Mutating a minibinder against Nitrosomonas flagellar protein FliJ

The target is FliJ from Nitrosomonas: MPDKPTIEKLLDLTQKQSNDSARKLGKLNYQHQEAEKKLNLLLQYRQDYQIHLHNAAKNGIGQIEWQNFITFINKLDVAISEQRTAVKYAESNRDTEKKEYQSFQRKFNSYNTLSQRYQSAEKLKHKKTEQKELDEFSTNQYTRQSTKTK

The starting minibinder is: MSASPPFLSASSVRSLIRAHRQFFRYLIRTARKKASKGGDPDDEAFLRAVTSAYKETRRRLEKLLKEVEA

All structures and binding effects described here are computed, not measured.

1. How would you characterise the impact of the binder mutations p.Arg60Glu/p.Leu61Val on the bound state? It is predicted to be greatly destabilised. Both original residues, in helix 2, lie against target Tyr45, and the mutant has no reliable placement. The shorter side chains may cover that ring poorly.

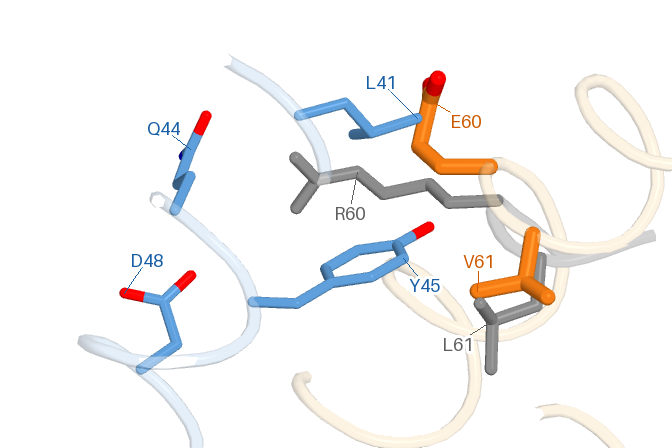
Close-up of p.Arg60Glu/p.Leu61Val, with old side chains gray, new ones orange, and target Leu41, Gln44, Tyr45 and Asp48 blue. Throughout, dashed lines are the polar contacts of just the one model drawn; the text counts only contacts that most of the models share.

2. True or false: relative to the running best, p.Leu8His/p.Leu61His would favor binding. False; predicted binding is far worse. Binder Leu8, in a loop, meets target Ala79 and Gln83, while binder Leu61 meets target Tyr45. No convincing complex emerges, perhaps because histidine is too polar for one or both sites.

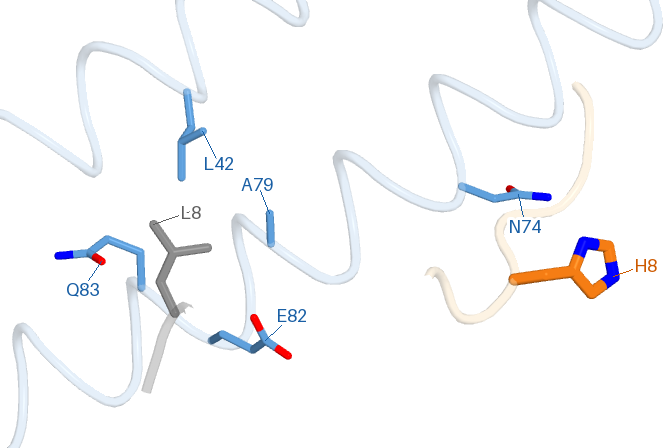
The p.Leu8His mutation overlaid on the earlier pose, near target Ala79 and Gln83.

3. Does p.Gln22Ala/p.Phe24Glu help or hurt? It hurts predicted binding badly. In binder helix 1, Gln22 makes a backbone hydrogen bond to target Asn68, and Phe24 rests against target Tyr49 and His52. The mutant's position is uncertain, but a carboxylate is plausibly a poor substitute for a ring among aromatic neighbours.

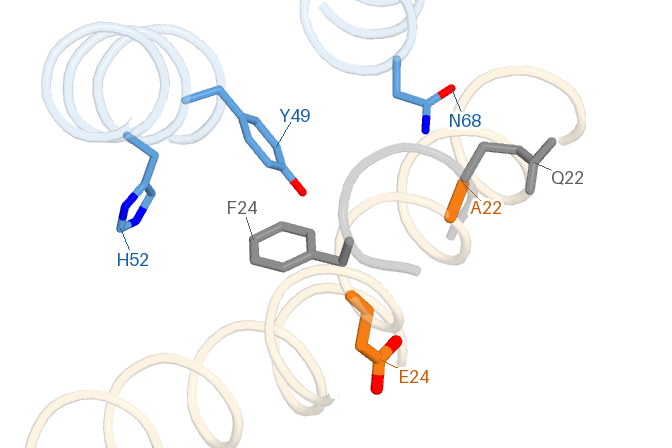
The p.Gln22Ala/p.Phe24Glu pair with target Tyr49, His52 and Asn68.

4. Would the p.Arg60Ser/p.Leu64Phe mutant bind less well than the running best? No, it is predicted to bind better, and it becomes the running best. In binder helix 2, Ser60 keeps arginine's contact with target Tyr45 and adds hydrogen bonding, including through the backbone. Binder Leu64 meets only target Lys38, whereas phenylalanine also reaches target Leu41 and Leu42. Polar anchoring, wider hydrophobic coverage or both could account for the gain.

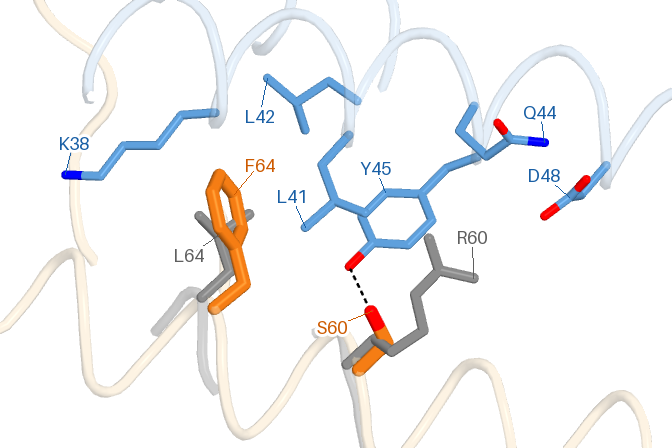
The p.Arg60Ser/p.Leu64Phe pair with target Lys38, Leu41, Leu42 and Tyr45.

5. What does p.Leu8Pro/p.Phe24Leu do to the bound state? The modelled complex is greatly destabilised. Binder Leu8 contacts target Ala79, and binder Phe24 contacts target Tyr49 and His52, but their replacements cannot be placed with confidence. Proline may distort the loop, and leucine lacks a flat aromatic face.

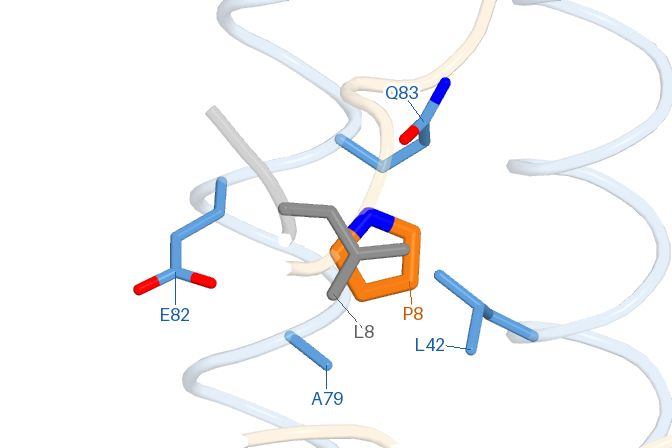
The p.Leu8Pro mutation overlaid on the earlier pose, near target Ala79 and Gln83.

6. True or false: p.Phe7Pro/p.Phe64Tyr would favor binding. False; it is expected to disfavor binding strongly, with no dependable bound arrangement. The binder loop gives up the ring that covers target Thr85, Ala86 and Tyr89. Binder position 64, beside target Lys38, Leu41 and Leu42, gains a hydroxyl that could be costly to bury.

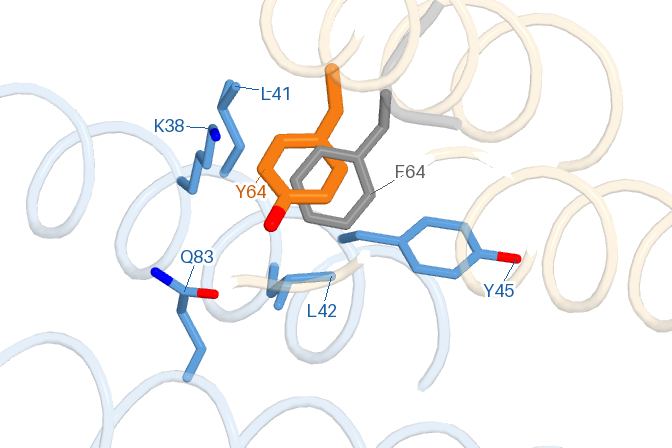
The p.Phe64Tyr mutation with target Lys38, Leu41 and Leu42.

7. Does p.Gln22Leu/p.Lys34Ser help or hurt? It hurts severely in the prediction, leaving the binding geometry unresolved. In the running best, these helix 1 residues hydrogen-bond to target Asn68 and the backbone of target Asn59, respectively. Serine is probably too short to reach as lysine does, though leucine may share the blame.

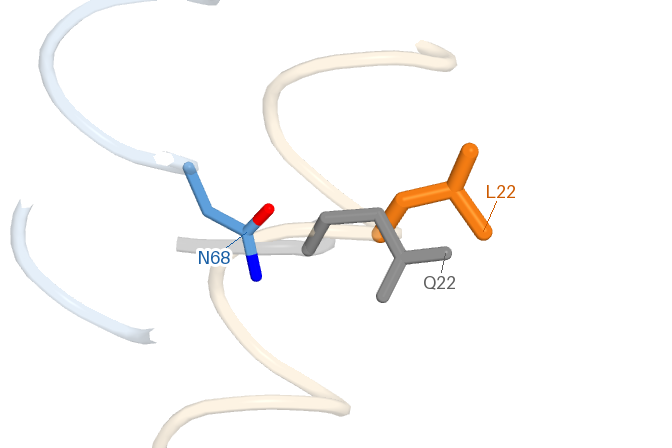
The p.Gln22Leu mutation with target Asn68.

8. Would p.Pro6Phe/p.Leu8Arg bind less well than the running best? Yes, its predicted binding is far weaker. In the binder loop, Pro6 only grazes target Glu82 and Thr85, while Leu8 sits on target Ala79. The mutant finds no clear docking position, possibly because the loop loses rigidity or carries charge into a nonpolar contact.

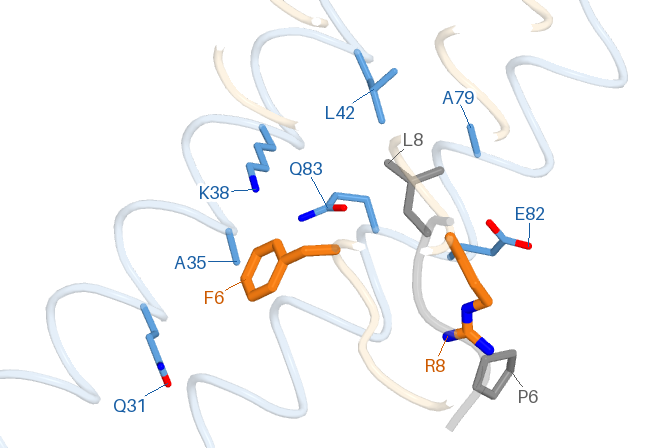
The p.Pro6Phe/p.Leu8Arg pair with target Leu42, Ala79, Glu82 and Gln83.

9. How does p.Phe7His/p.Leu27Tyr affect the bound state? It is computed to be much less stable. Binder His7 merely brushes target Glu82 and Ala86, leaving target Thr85 and Tyr89 to neighbouring binder prolines. Binder Tyr27, in helix 1, keeps leucine's contacts with target Ala56 and Glu65, but binder Lys34 and Phe46 lose their respective links to target Asn59 and Ala56. Weakened loop packing is one likely cause.

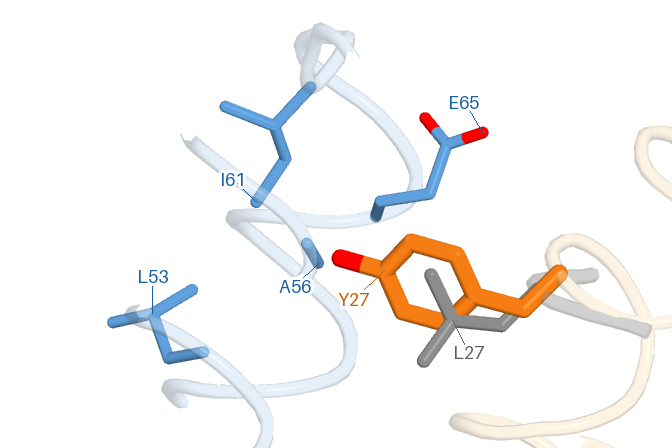
The p.Leu27Tyr mutation with target Ala56 and Glu65.

10. True or false: p.Pro5Ile/p.Ser60Ala would favor binding. False; modelled binding falls sharply, and no trustworthy complex results. Binder Pro5, in the loop, touches target Thr85, and binder Ser60 hydrogen-bonds to target Tyr45. Losing either proline's stiffness or serine's hydroxyl could be responsible.

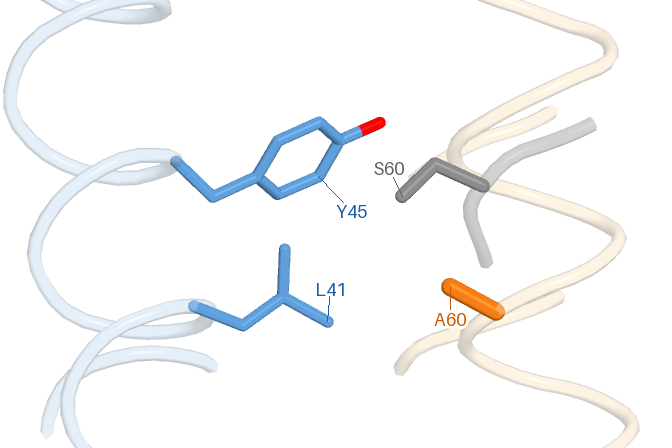
The p.Ser60Ala mutation with target Leu41 and Tyr45.

11. Does p.Ala19Ile/p.Leu27Ala help or hurt? It is predicted to hurt greatly. In binder helix 1, Ala19 nestles against target Phe72 and Lys75, and Leu27 reaches target Ala56 and Glu65. The mutant's contacts are uncertain, but isoleucine may crowd the first site while alanine underfills the second.

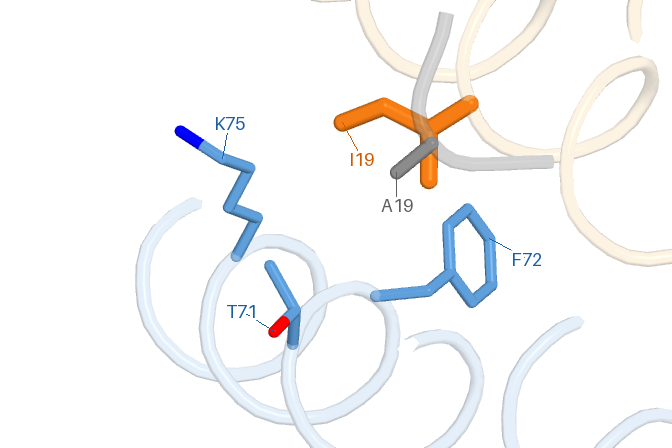
The p.Ala19Ile mutation with target Thr71, Phe72 and Lys75.

12. Would p.Phe23Val/p.Phe64Met bind less well? No, it is expected to bind about as well, and the running best stands. Binder Val23, in helix 1, still meets target Tyr49, Asn68 and Phe69, and binder Met64 still covers target Lys38, Leu41 and Leu42. A new salt bridge from binder Glu67 to target Lys38 may offset contacts that helix 1 loses at target Ala56, Ile64 and Asn68.

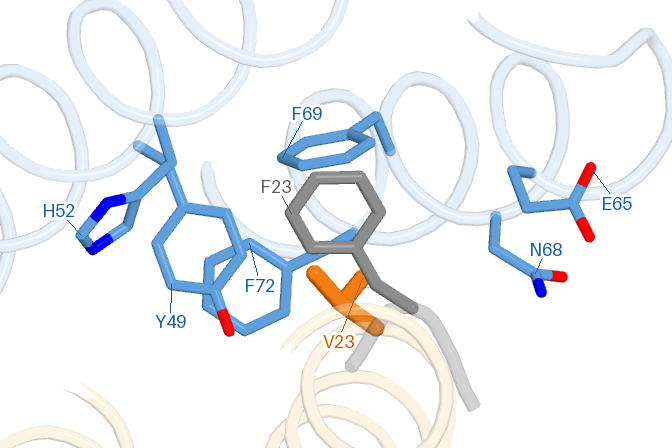
The p.Phe23Val mutation with target Tyr49, Asn68 and Phe69.

13. How would you characterise the impact of p.Ser4Pro/p.Phe46Tyr on the bound state? It is predicted to be stabilised, and this mutant becomes the running best. Binder position 4 has no lasting target contact before or after. In binder helix 2, Tyr46 keeps phenylalanine's contact with target Asn59 but not Ala56, and binder Leu27 leaves target Glu65. The contacts do not explain the gain; proline might stiffen the loop, or tyrosine might better suit a partly exposed site.

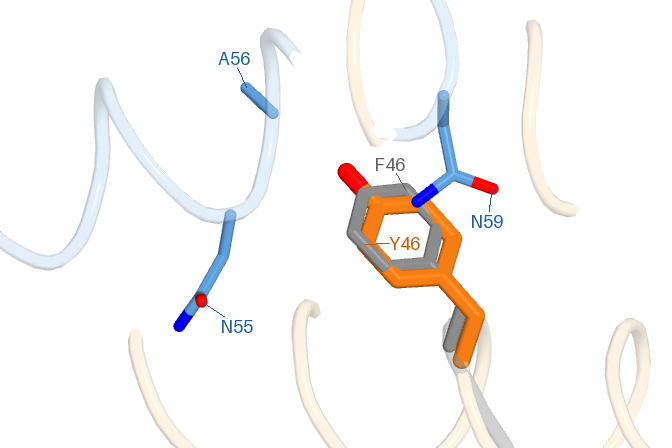
The p.Phe46Tyr mutation with target Asn55, Ala56 and Asn59.

14. True or false: p.Leu16Val/p.Phe23Leu would favor binding. False; predicted binding is weaker. Both smaller helix 1 residues keep their target partners: Phe72, Lys75 and Leu76 for position 16, and Tyr49, Asn68 and Phe69 for position 23. Although binder Leu8 gains target Gln83, binder Ser15 and Ala19 lose target Lys75 and binder Leu27 loses target Ala56, suggesting a less snug helix.

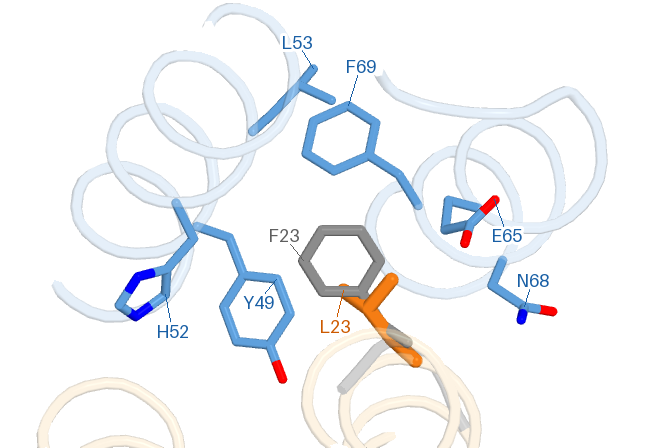
The p.Phe23Leu mutation with target Tyr49, Asn68 and Phe69.

15. Does p.Tyr26Ser/p.Leu27Phe help or hurt? Neither, by prediction, so it is not kept. In binder helix 1, Ser26 gives up tyrosine's contact with target Ile64 but hydrogen-bonds to target Glu65, which binder Phe27 now touches along with target Ala56. Binder Phe23 gains target His52, while binder Phe24 loses target Tyr49 and binder Lys34 and Tyr46 lose target Asn59. The changes appear to cancel.

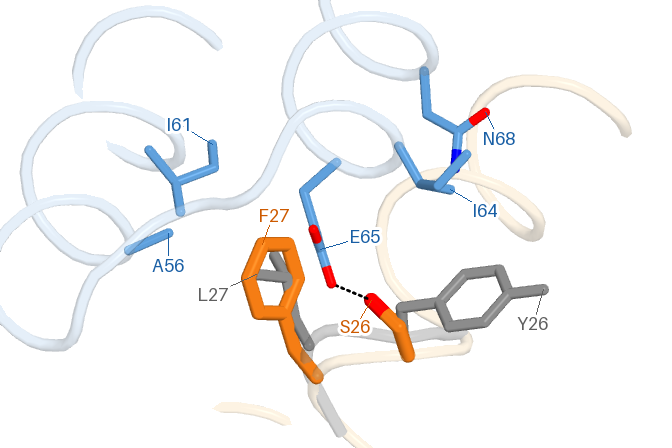
The p.Tyr26Ser/p.Leu27Phe pair with target Ala56, Ile64 and Glu65.

16. Would p.Phe23Ile/p.Glu67Lys bind less well? Yes, far less well as modelled. Binder Ile23 keeps phenylalanine's partners and adds target Phe72, yet binder Ser12, Ala19 and His20 lose target Glu82, Lys75 and Phe72, respectively. In binder helix 2, Lys67 skims target Lys38, as glutamate does in the running best, and also target Leu41. Charge repulsion or a shifted helix 1 could explain the drop.

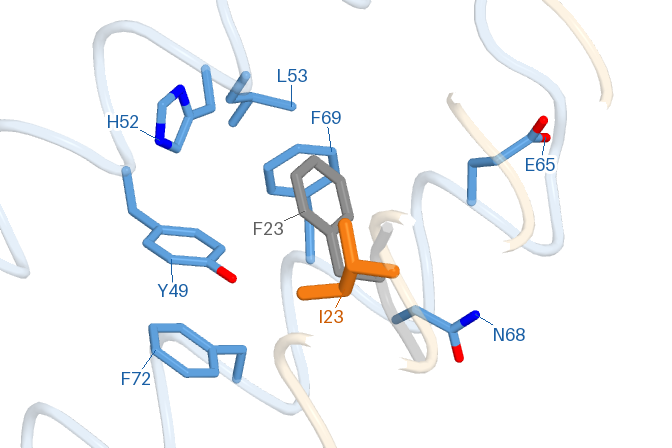
The p.Phe23Ile mutation with target Tyr49, Asn68, Phe69 and Phe72.

17. What does p.Gln22Val/p.Lys34Arg do to the bound state? Its computed stability is about the same, and the running best stays. Binder Val22 loses the backbone hydrogen bond to target Asn68. Binder Arg34 preserves the bond to the backbone of target Asn59 and adds further bonding and packing with that residue, which may compensate.

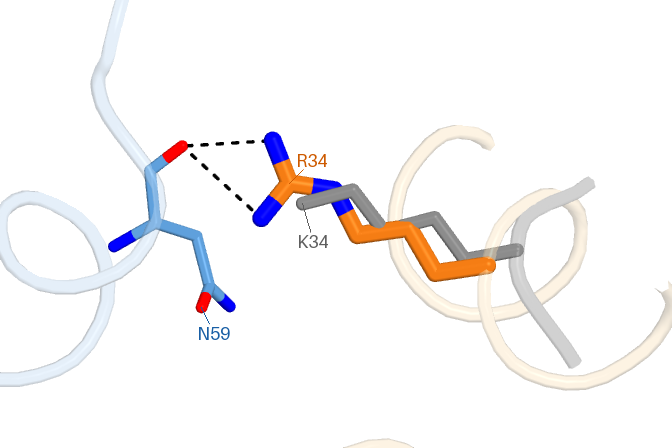
The p.Lys34Arg mutation with target Asn59.

18. True or false: p.Ala53Phe/p.Thr57Met would favor binding. False; it is predicted to disfavor binding. In binder helix 2, Ala53 hardly reaches target His52, whereas phenylalanine presses against target Asp48, Tyr49 and His52. Binder Met57 keeps threonine's contact with target Tyr45 and adds target Tyr49 and Phe72. These added contacts leave the loss unexplained, though crowding is possible.

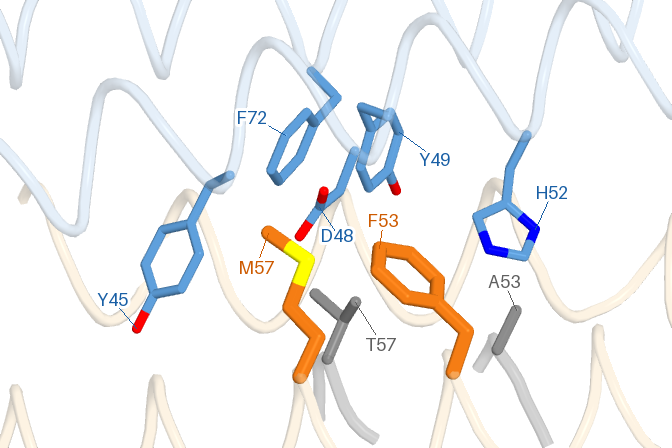
The p.Ala53Phe/p.Thr57Met pair with target Tyr45, Asp48, Tyr49, His52 and Phe72.

19. Does p.Phe7Tyr/p.Leu8Phe help or hurt? It hurts predicted binding greatly. Binder position 7 abandons target Thr85, Ala86 and Tyr89 for target Glu82, which loses its hydrogen bond with binder Ser12. Binder Phe8 keeps target Ala79 and adds target Leu42, while binder Pro4 reaches target Tyr89. The larger side chains seem to rearrange the loop unfavorably.

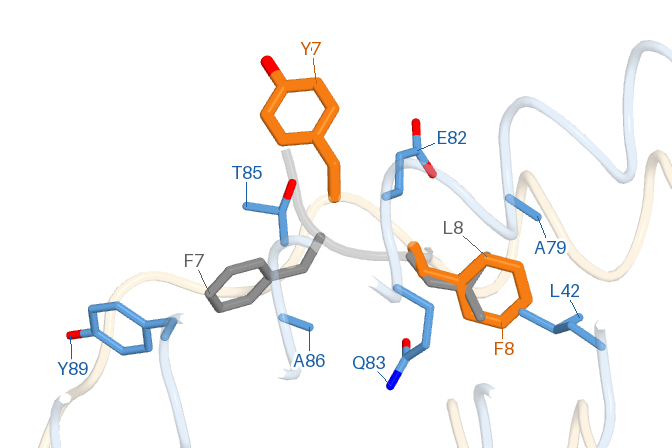
The p.Phe7Tyr/p.Leu8Phe pair with target Leu42, Ala79, Glu82 and Tyr89.

The best design overall carries p.Ser4Pro/p.Phe46Tyr/p.Arg60Ser/p.Leu64Phe and is predicted to bind far better than the start: MSAPPPFLSASSVRSLIRAHRQFFRYLIRTARKKASKGGDPDDEAYLRAVTSAYKETRRSLEKFLKEVEA

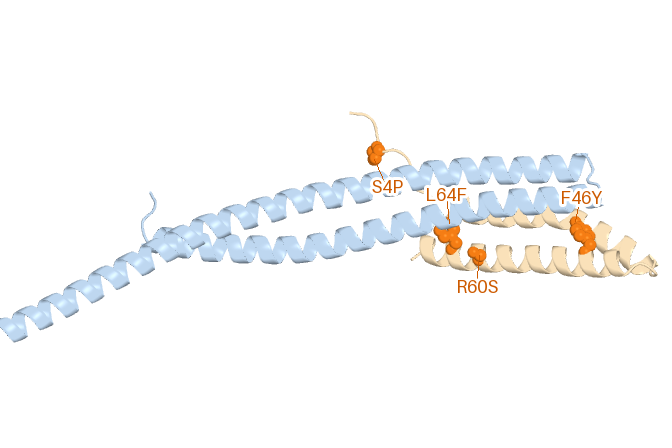
The whole final complex, with the target pale blue, the binder pale orange and side chains that differ from the start as orange spheres.

What does FliJ want from a binder? Mutations come in pairs here, so preferences at single positions are inferences. The predictions favor hydrophobic Phe7 and Leu8 in the binder loop, facing the target between Ala79 and Tyr89. In binder helix 1, they favor Leu16 and a small Ala19 against target Phe72 and Lys75, the rings of His20 and Phe24 against target Tyr49, and hydrogen bonds from Ser12, Ser15 and a long basic residue at 34. In binder helix 2, they favor serine at 60 beside target Tyr45, together with a large nonpolar residue at 64 over target Lys38, Leu41 and Leu42. Binder Pro4 and Tyr46 are favored as a pair, while positions 22, 23, 26 and 27 tolerate certain replacements in combination.

The predictions argue against polar residues or proline at binder positions 7 and 8, losing the ring at 24, extra bulk at 19 or at 53 and 57 together, and positive charge at 67 near target Lys38. Added contact alone does not reliably improve predicted binding.